Mutating a minibinder against a Yersinia transcriptional regulator

A methionine sits almost at the end of the target's chain, at one edge of a largely helical binding site rich in aromatic and aliphatic side chains. The target is a helix-turn-helix transcriptional regulator from Yersinia, possibly just one domain of it, and the binder is an 81-residue helical miniprotein. Every structure and binding outcome here comes from computation, not experiment.

Target sequence: MKRQFKEKTVLSAFPEIREWISNKIENGNRVVTSDVVSISGYSRSYFLREFDYHHQISVSKYIKRERLYHALNKVLELKNSNTTLKEISITLGFPSQSSFSRAFKSYFGVSPSKYVLINALMDY

Starting binder: SEEEFARRVVAIAEEQARKVGSPKADKVYDEVARVVRENPGSLEEVLRQLRELQKEHPAFKPHVPLMMVNAYRVWSEIQAQ

Predicted structure:
């Protein structure tokens, strides 16, 4: 059965692929599932199946999660820059400010604005 | 109450650990839970120790600040009751 060989091969590539995703997000670059499949060098169906199997999360959900974690630091810029919440949501690839805020609150338990406010209160 | 503060914040930490789903995150969130359980009567001490934990684990930067925000929020909600 070829699964053992393929798992060994793709498994060794996963750390590099995750780092590539992280760097793209950090630099404000667009990254979607097809980009990740393309740089992996594997077929789409094989890569997506193996990624999900080994990470217990789909590539698309993994990318969304990483964007939201990056957003925790980006929204803090609202207090010290000309950056707006709308601009941050667009840079992070959300279709609207409200979809970003809902996803952020759903994942972290507080809205982006409340996160910023509480951080400011703690730092005063 | 102190018990309510600790219970709510620890529950948030455990939920966040499950969402991340990695052994490294589990370790960090266990440390957060310990800080809260040991200091249920002092938001100031919780925040102080979480700041120290953040310095010790810079690779886990977003997780500890998130828990500081949630500790502050929960404390404020309890005080407003």
């Amino acid at each position: 059965m070829k699964r053992q060989f393929k798992e060994k091969t793709v498994l060794s590539a996963f750390p590099e692929i995750r780092e590539w995703i992280s760097n793209k997000i950090e630099n404000g670059n667009r990254v979607v599932t097809s980009d990740v499949v393309s740089i992996s060098g594997y077929s789409r169906s094989y890569f997506l199946r193996e990624f999900d199997y080994h990470h217990q999360i789909s590539v698309s959900k993994y990318i969304k999660r990483e964007r939201l974690y990056h957003a925790l630091n980006k929204v803090l810029e609202l207090k010290n820059s000309n950056t707006t919440l709308k601009e941050i949501s667009i840079t992070l690839g959300f279709p609207s400010q409200s979809s970003f805020s809902r996803a952020f609150k759903s994942y972290f338990g507080v809205s982006p604005s409340k996160y910023v406010l509480i951080n400011a209160l703690m730092d005063y | 109450s102190e018990e309510e503060f600790a219970r709510r914040v620890v529950a948030i930490a455990e939920e966040q650990a499950r969402k991340v789903g990695s052994p490294k995150a589990d370790k960090v969130y266990d440390e957060v839970a310990r800080v809260v359980r040991e200091n249920p009567g002092s938001l100031e001490e919780v925040l102080r120790q979480l700041r120290e934990l953040q310095k010790e684990h810079p690779a886990f930067k977003p997780h500890v600040p998130l828990m500081m925000v949630n500790a502050y929020r929960v404390w404020s909600e309890i005080q407003a009751q």

That methionine, Met122, meets the binder's Leu47, Met68 and Tyr72. The binder's fourth helix supplies most of the interface, while its first helix reaches target Arg65, Tyr69 and Tyr107. All mutations are in the binder, and each mutant is compared with the working design, the best so far.

S22D+P62D changes a loop serine with no steady target contact and a fourth-helix proline resting on target Leu72. The mutant scores above the starting binder and becomes the working design. Asp62 keeps the Leu72 contact, Asp22 grazes target Arg65, and binder Leu66 and Val69 pick up target Tyr69 and Asn119, respectively. The helix may sit more snugly, but neither mutation can be credited alone.

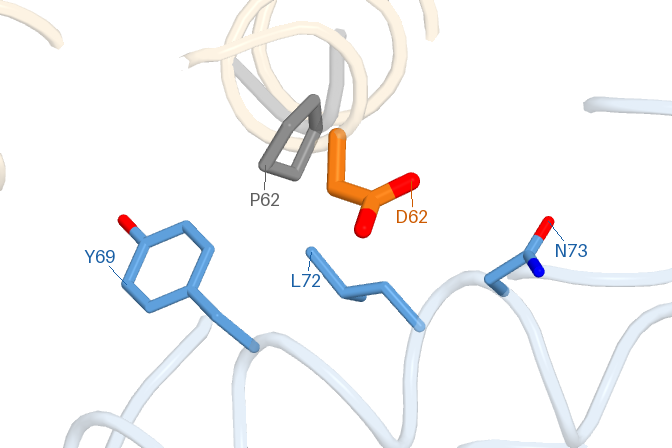
P62D near target Tyr69, Leu72 and Asn73, with the old side chain gray, the new one orange and target residues blue. Throughout, dashed lines are the polar contacts of just the one model drawn; the discussion ignores those that don't recur across predictions.

K24E+D62L reverses the charge of a second-helix lysine that makes no lasting contact and replaces the aspartate against target Leu72. Computed binding goes down. Glu24 stays clear of the target, while Leu62 lies against target Tyr69 and Asn73. Binder Gln16 and Tyr29 lose hydrogen bonds to that tyrosine, so the leucine may disturb its surroundings, though the charge reversal could also contribute.

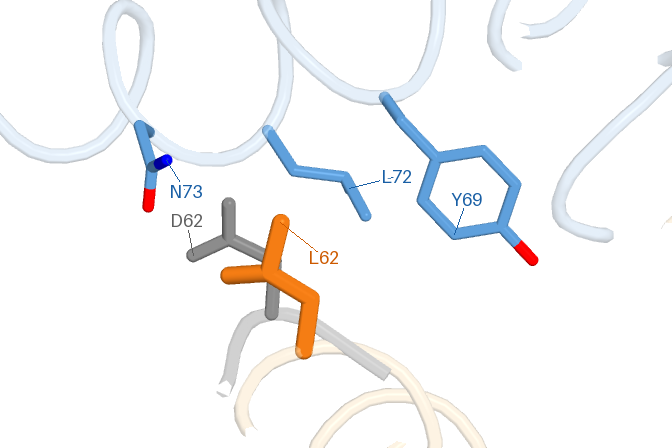
D62L beside target Tyr69, Leu72 and Asn73.

P65R replaces a fourth-helix proline that only brushes target Tyr115 and Asn119. It outperforms the working design in silico and is carried forward. The arginine lies along target Leu76 and Tyr115, and binder Leu66 trades target Tyr69 for Tyr115. A longer side chain with a polar tip probably suits this partly polar surface, and removing proline also restores a backbone NH.

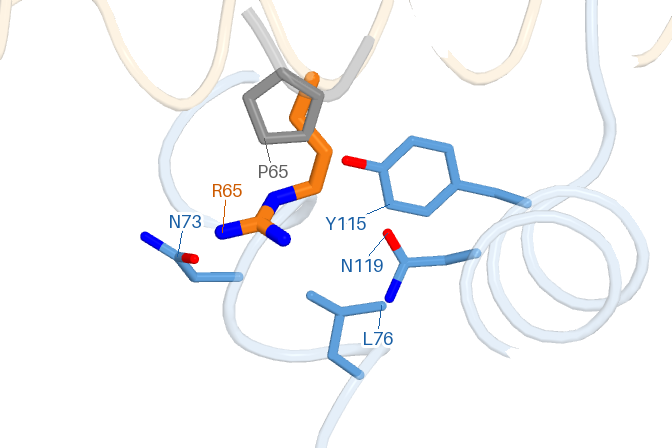
P65R among target Asn73, Leu76, Tyr115 and Asn119.

D62Y+L66N alters the aspartate, now modelled hydrogen-bonding to target Asn73, and a leucine nestled among target Leu72, Phe108 and Tyr115. This pair scores below the working design. Tyr62 keeps the hydrogen bond and adds contact with Leu76. Asn66 still touches Phe108 and hydrogen-bonds to Tyr115, but loses Leu72. New polar contacts elsewhere do not rescue the mutant. A plausible cost is burying an amide in a hydrophobic patch, although the bulky tyrosine may share the blame.

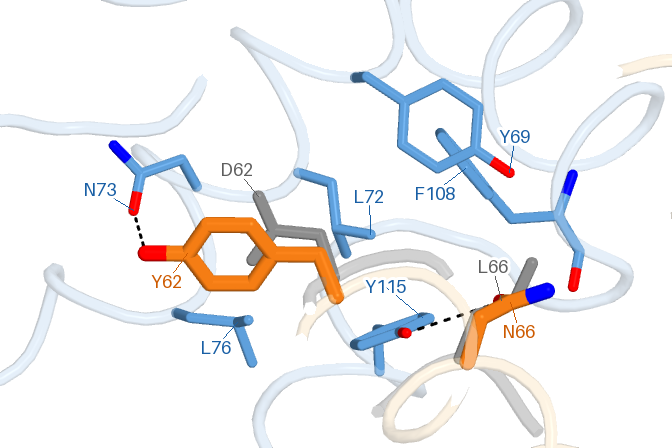
L66N and D62Y with target Tyr69, Leu72, Asn73, Leu76, Phe108 and Tyr115.

L66E+R73E puts glutamates in place of that same leucine and of a fourth-helix arginine lying against target Val110 and Ile118. Computed binding goes down sharply, and the complex cannot be modelled reliably enough to read new contacts. Both old side chains covered hydrophobic surface, where a carboxylate would probably pay heavily for shedding its water.

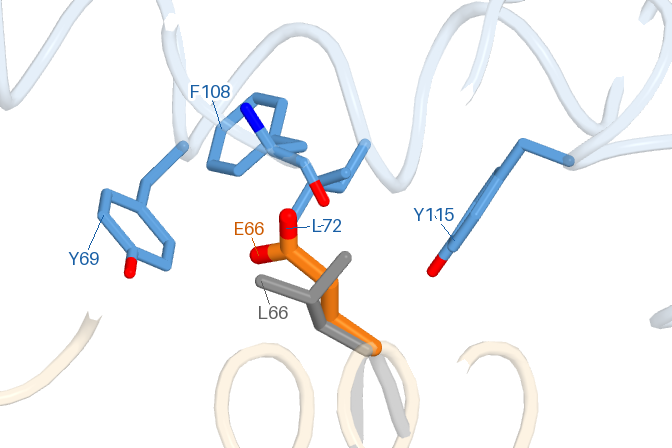
L66E, with the mutant overlaid on the working design's pose, near target Tyr69, Leu72, Phe108 and Tyr115.

P40S+N70H changes a loop proline with no steady contact and a fourth-helix asparagine that hydrogen-bonds to the backbone of target Phe108. The mutant scores above the working design and replaces it. His70 preserves the bond and also leans on target Gly109 and Val110, while binder Arg73 lets go of Val110. Ser40 remains off the interface. A somewhat larger hydrogen-bonding side chain may fit this target loop better, but an indirect effect of the serine cannot be excluded.

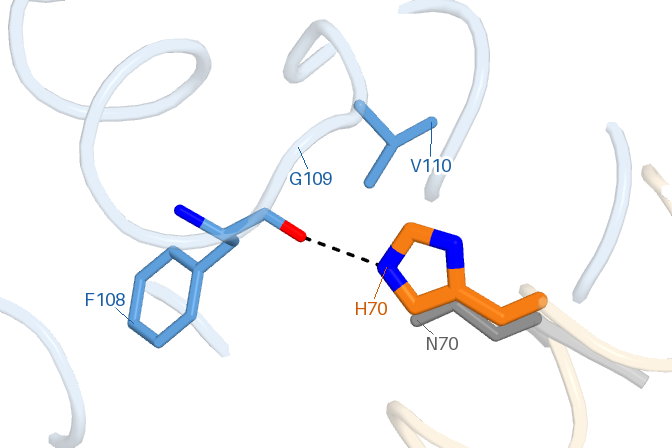
N70H next to target Phe108, Gly109 and Val110.

G21N+R65Q swaps a loop glycine that does not engage the target and the binder arginine, which now contacts target Tyr115 and hydrogen-bonds to Asn119. Computed binding holds level, so the working design stays. Gln65 keeps the hydrogen bond but gives up the close packing, and Asn21 bonds to the backbone of target His55. Either the changes offset each other or a neutral polar residue is enough at position 65.

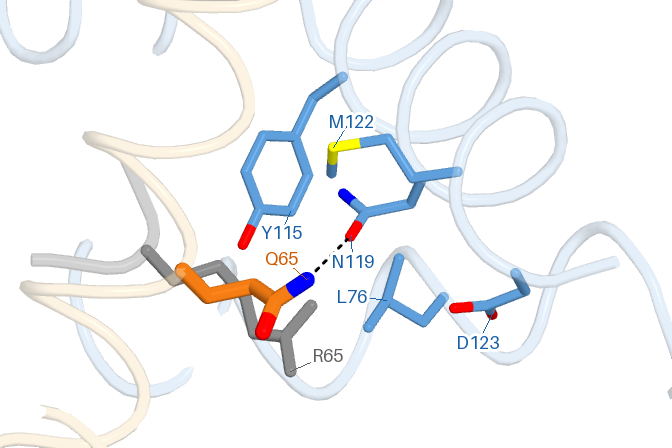
R65Q near target Leu76, Tyr115, Asn119, Met122 and Asp123.

R65Q+H70Q repeats that arginine mutation and also replaces the histidine against target Phe108, Gly109 and Val110. The two designs score about equally. The glutamines retain the hydrogen bonds to Asn119 and the Phe108 backbone, and binder Gln16 gains one to target Tyr69. The packing by arginine and histidine is lost at no evident cost, which suggests that neither the positive charge nor the ring is essential.

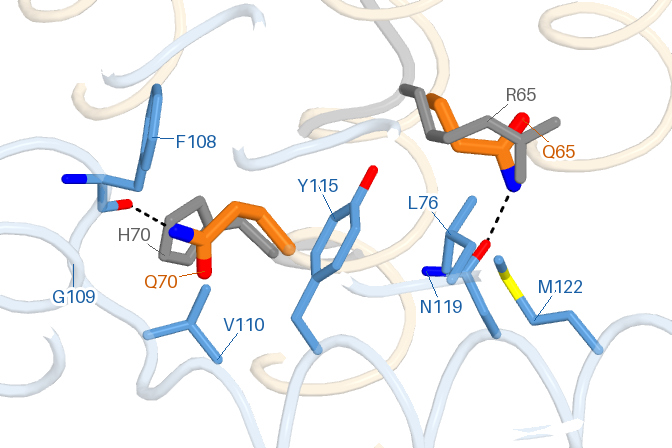
R65Q and H70Q with target Leu76, Phe108, Gly109, Val110, Tyr115, Asn119 and Met122.

R65M+Y72Q removes binder Arg65 from target Tyr115 and Asn119, and changes the fourth-helix tyrosine that spans target Ile118, Leu121 and Met122. It underperforms badly in silico. Met65 touches Tyr115 without the hydrogen bond, Gln72 scarcely reaches Met122, and binder Arg73 loses Ile118. Uncovering the hydrophobic patch beneath the ring is the likelier cause, though the loss of polarity at position 65 may add to it.

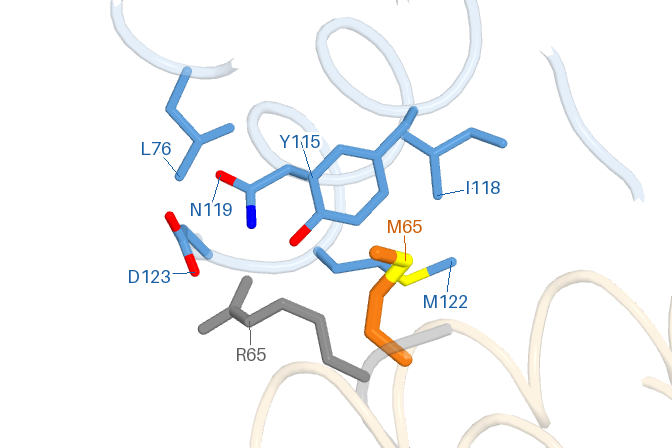
R65M beside target Leu76, Tyr115, Ile118, Asn119, Met122 and Asp123.

L66M on its own replaces the leucine set against target Phe108 and Tyr115. Computed binding is essentially unchanged, and leucine is retained. Methionine keeps both aromatic partners and extends to target Val110, where binder Arg73 also takes over from His70. The patch appears to accept a different hydrophobic shape without rewarding the extra reach.

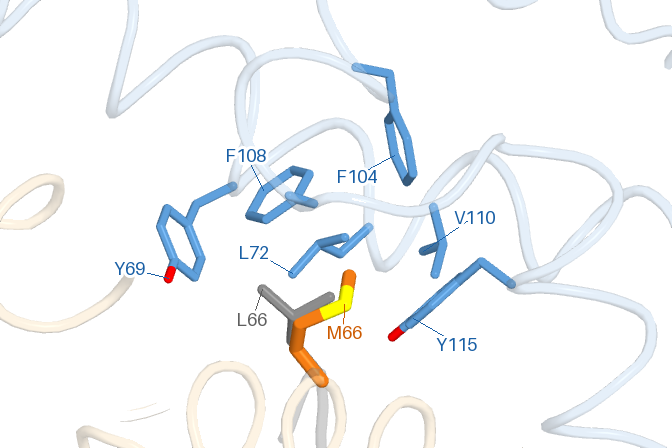
L66M among target Tyr69, Leu72, Phe104, Phe108, Val110 and Tyr115.

R65E+Y72E introduces acids at the binder arginine by target Tyr115 and Asn119 and at the tyrosine over Ile118, Leu121 and Met122. The result scores far below the working design. The binder shifts position: Glu65 hardly meets Tyr115, Glu72 holds only Ile118, and binder Leu47 comes away from Met122. Losing the ring again coincides with a large drop, and negative charge probably suits neither that hydrophobic surface nor the neighborhood of target Asp123.

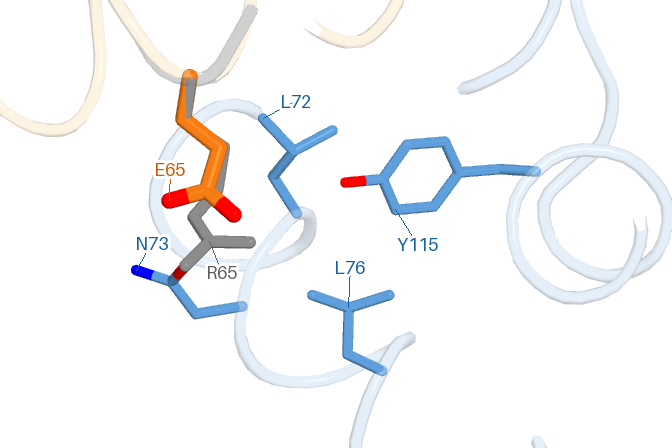
R65E, with the previous binder overlaid on the new pose, near target Leu72, Asn73, Leu76 and Tyr115.

R51Q+L66I changes a third-helix arginine that hydrogen-bonds to the backbone of target Met122, together with the leucine against Phe108 and Tyr115. In silico it performs on a par with the working design and is not adopted. Gln51 has no stable contact, while Ile66 keeps both aromatics and adds target Leu72. Position 66 again tolerates a hydrophobic substitute, and the arginine's bond seems dispensable unless the isoleucine compensates for it.

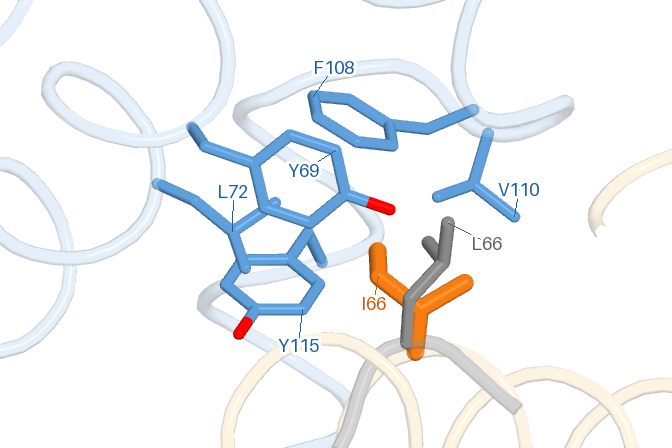
L66I with target Tyr69, Leu72, Phe108, Val110 and Tyr115.

A59Q lengthens a loop alanine that has no regular partner on the target. Computed binding stays about where it was. The glutamine finds no partner either, which probably explains the lack of effect.

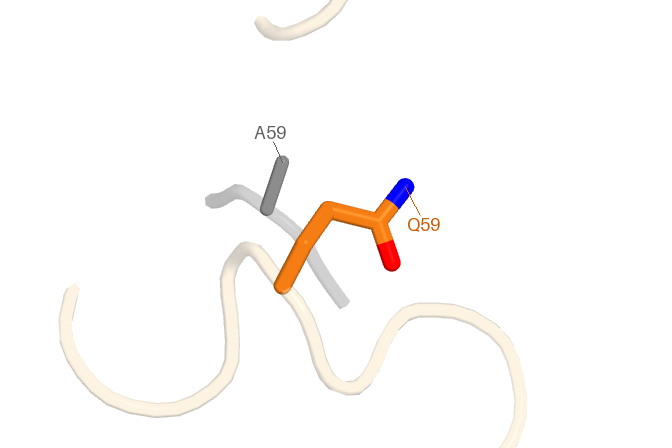
A59Q, with no target residue close enough to be drawn.

M68F puts a ring in place of the fourth-helix methionine touching target Met122. The mutant scores level with the working design. Phe68 keeps that contact, but binder Leu47, Tyr72 and Arg73 lose target Met122, Leu121 and Ile118, respectively. The added bulk may simply crowd its neighbors for no net gain.

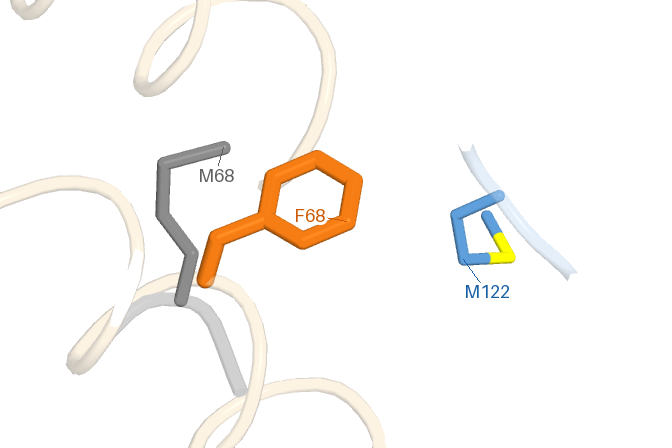
M68F against target Met122.

D22E+Y72F extends the loop aspartate that grazes target Arg65 and removes the hydroxyl from the tyrosine over Ile118, Leu121 and Met122. Computed binding shows no clear change. Phe72 preserves the whole hydrophobic footprint, and Glu22 forms a salt bridge with target Arg65. Set beside the glutamine and glutamate mutants at position 72, this points to the ring as the useful part of tyrosine. The salt bridge brings no visible benefit.

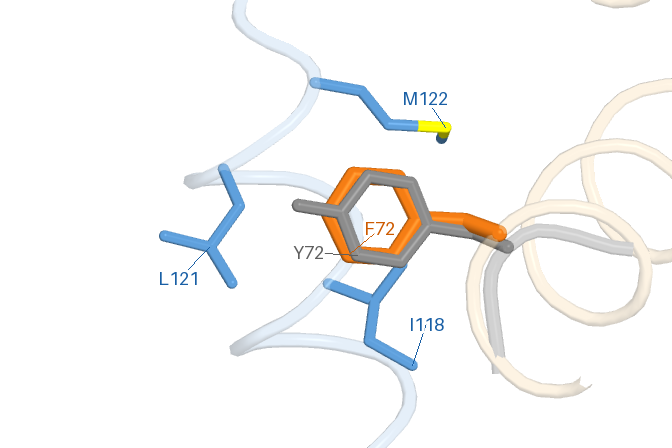
Y72F over target Ile118, Leu121 and Met122.

D30R+V69T reverses a second-helix charge away from the interface and alters the fourth-helix valine lying on target Tyr115 and Ile118. It neither outperforms nor underperforms the working design in silico. Arg30 makes no steady contact. Thr69 keeps the valine's partners and hydrogen-bonds to Asn119, while binder Arg65 pairs with target Asp123. Threonine has nearly the shape of valine, and its new bond may just repay the cost of burying a hydroxyl.

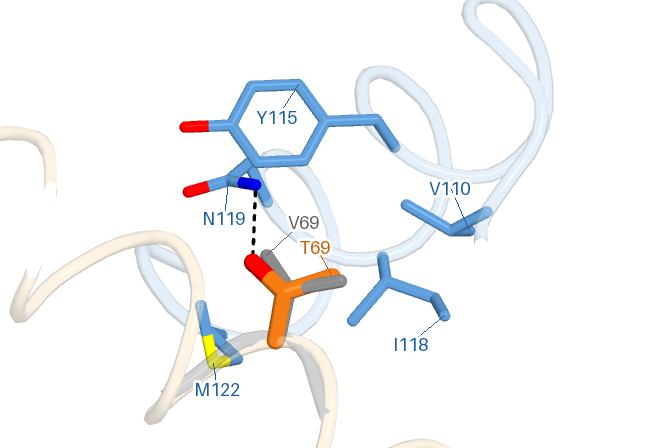
V69T near target Val110, Tyr115, Ile118, Asn119 and Met122.

R51S shortens the arginine bonded to the backbone of target Met122. Computed binding remains much the same. The target's terminal Tyr124 now contacts binder Ser51, Leu47, Met68 and Arg65, and that arginine leaves Tyr115. The chain end seems able to rearrange, exchanging one set of contacts for another of similar worth.

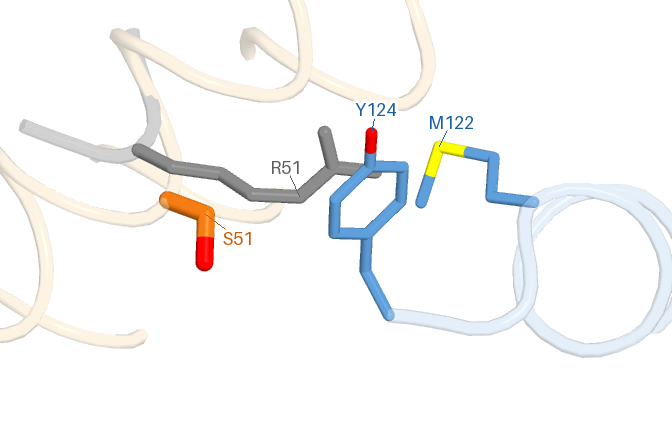
R51S beside target Met122 and Tyr124.

The best design overall is the one reached with P40S+N70H, carrying S22D+P40S+P62D+P65R+N70H. It scores far above the starting binder, and its interface is predicted with confidence.

Final binder: SEEEFARRVVAIAEEQARKVGDPKADKVYDEVARVVRENSGSLEEVLRQLRELQKEHPAFKDHVRLMMVHAYRVWSEIQAQ

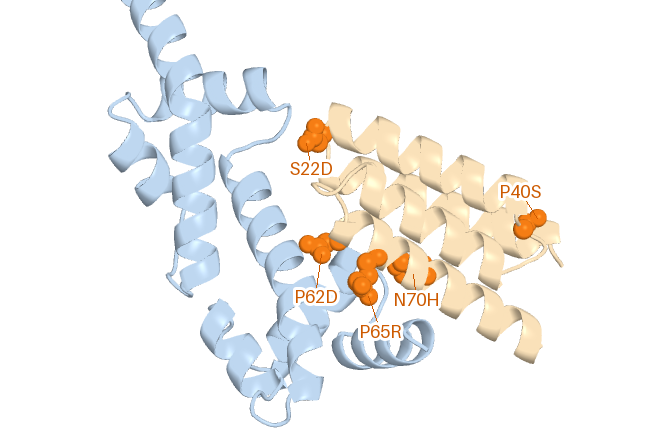
The final complex, with the target pale blue, the binder pale orange and the side chains that differ from the start as orange spheres.

The predictions favor a binder whose fourth helix covers the target's hydrophobic patches. Binder position 66 suits leucine, isoleucine or methionine against target Phe108 and Tyr115. Position 72 suits an aromatic ring, tyrosine or phenylalanine, over target Ile118, Leu121 and Met122. Between them, position 69 takes a compact branched residue, valine or threonine. Binder Leu47 and Met68 flank target Met122, and the first helix holds target Arg65, Tyr69 and Tyr107 through contacts that were never mutated.

Around this core, the models prefer arginine or glutamine at binder position 65, within hydrogen-bonding reach of target Asn119, and histidine or glutamine at 70, facing the Phe108 backbone. Aspartate at 62 fares better than leucine or tyrosine, while positions 51 and 59 appear tolerant. The changes to avoid are polar or acidic replacements at 66 and 72, and possibly acids at 65 and 73, though all of these were seen only in paired mutations. An added hydrogen bond or salt bridge is not by itself a reason to expect tighter binding.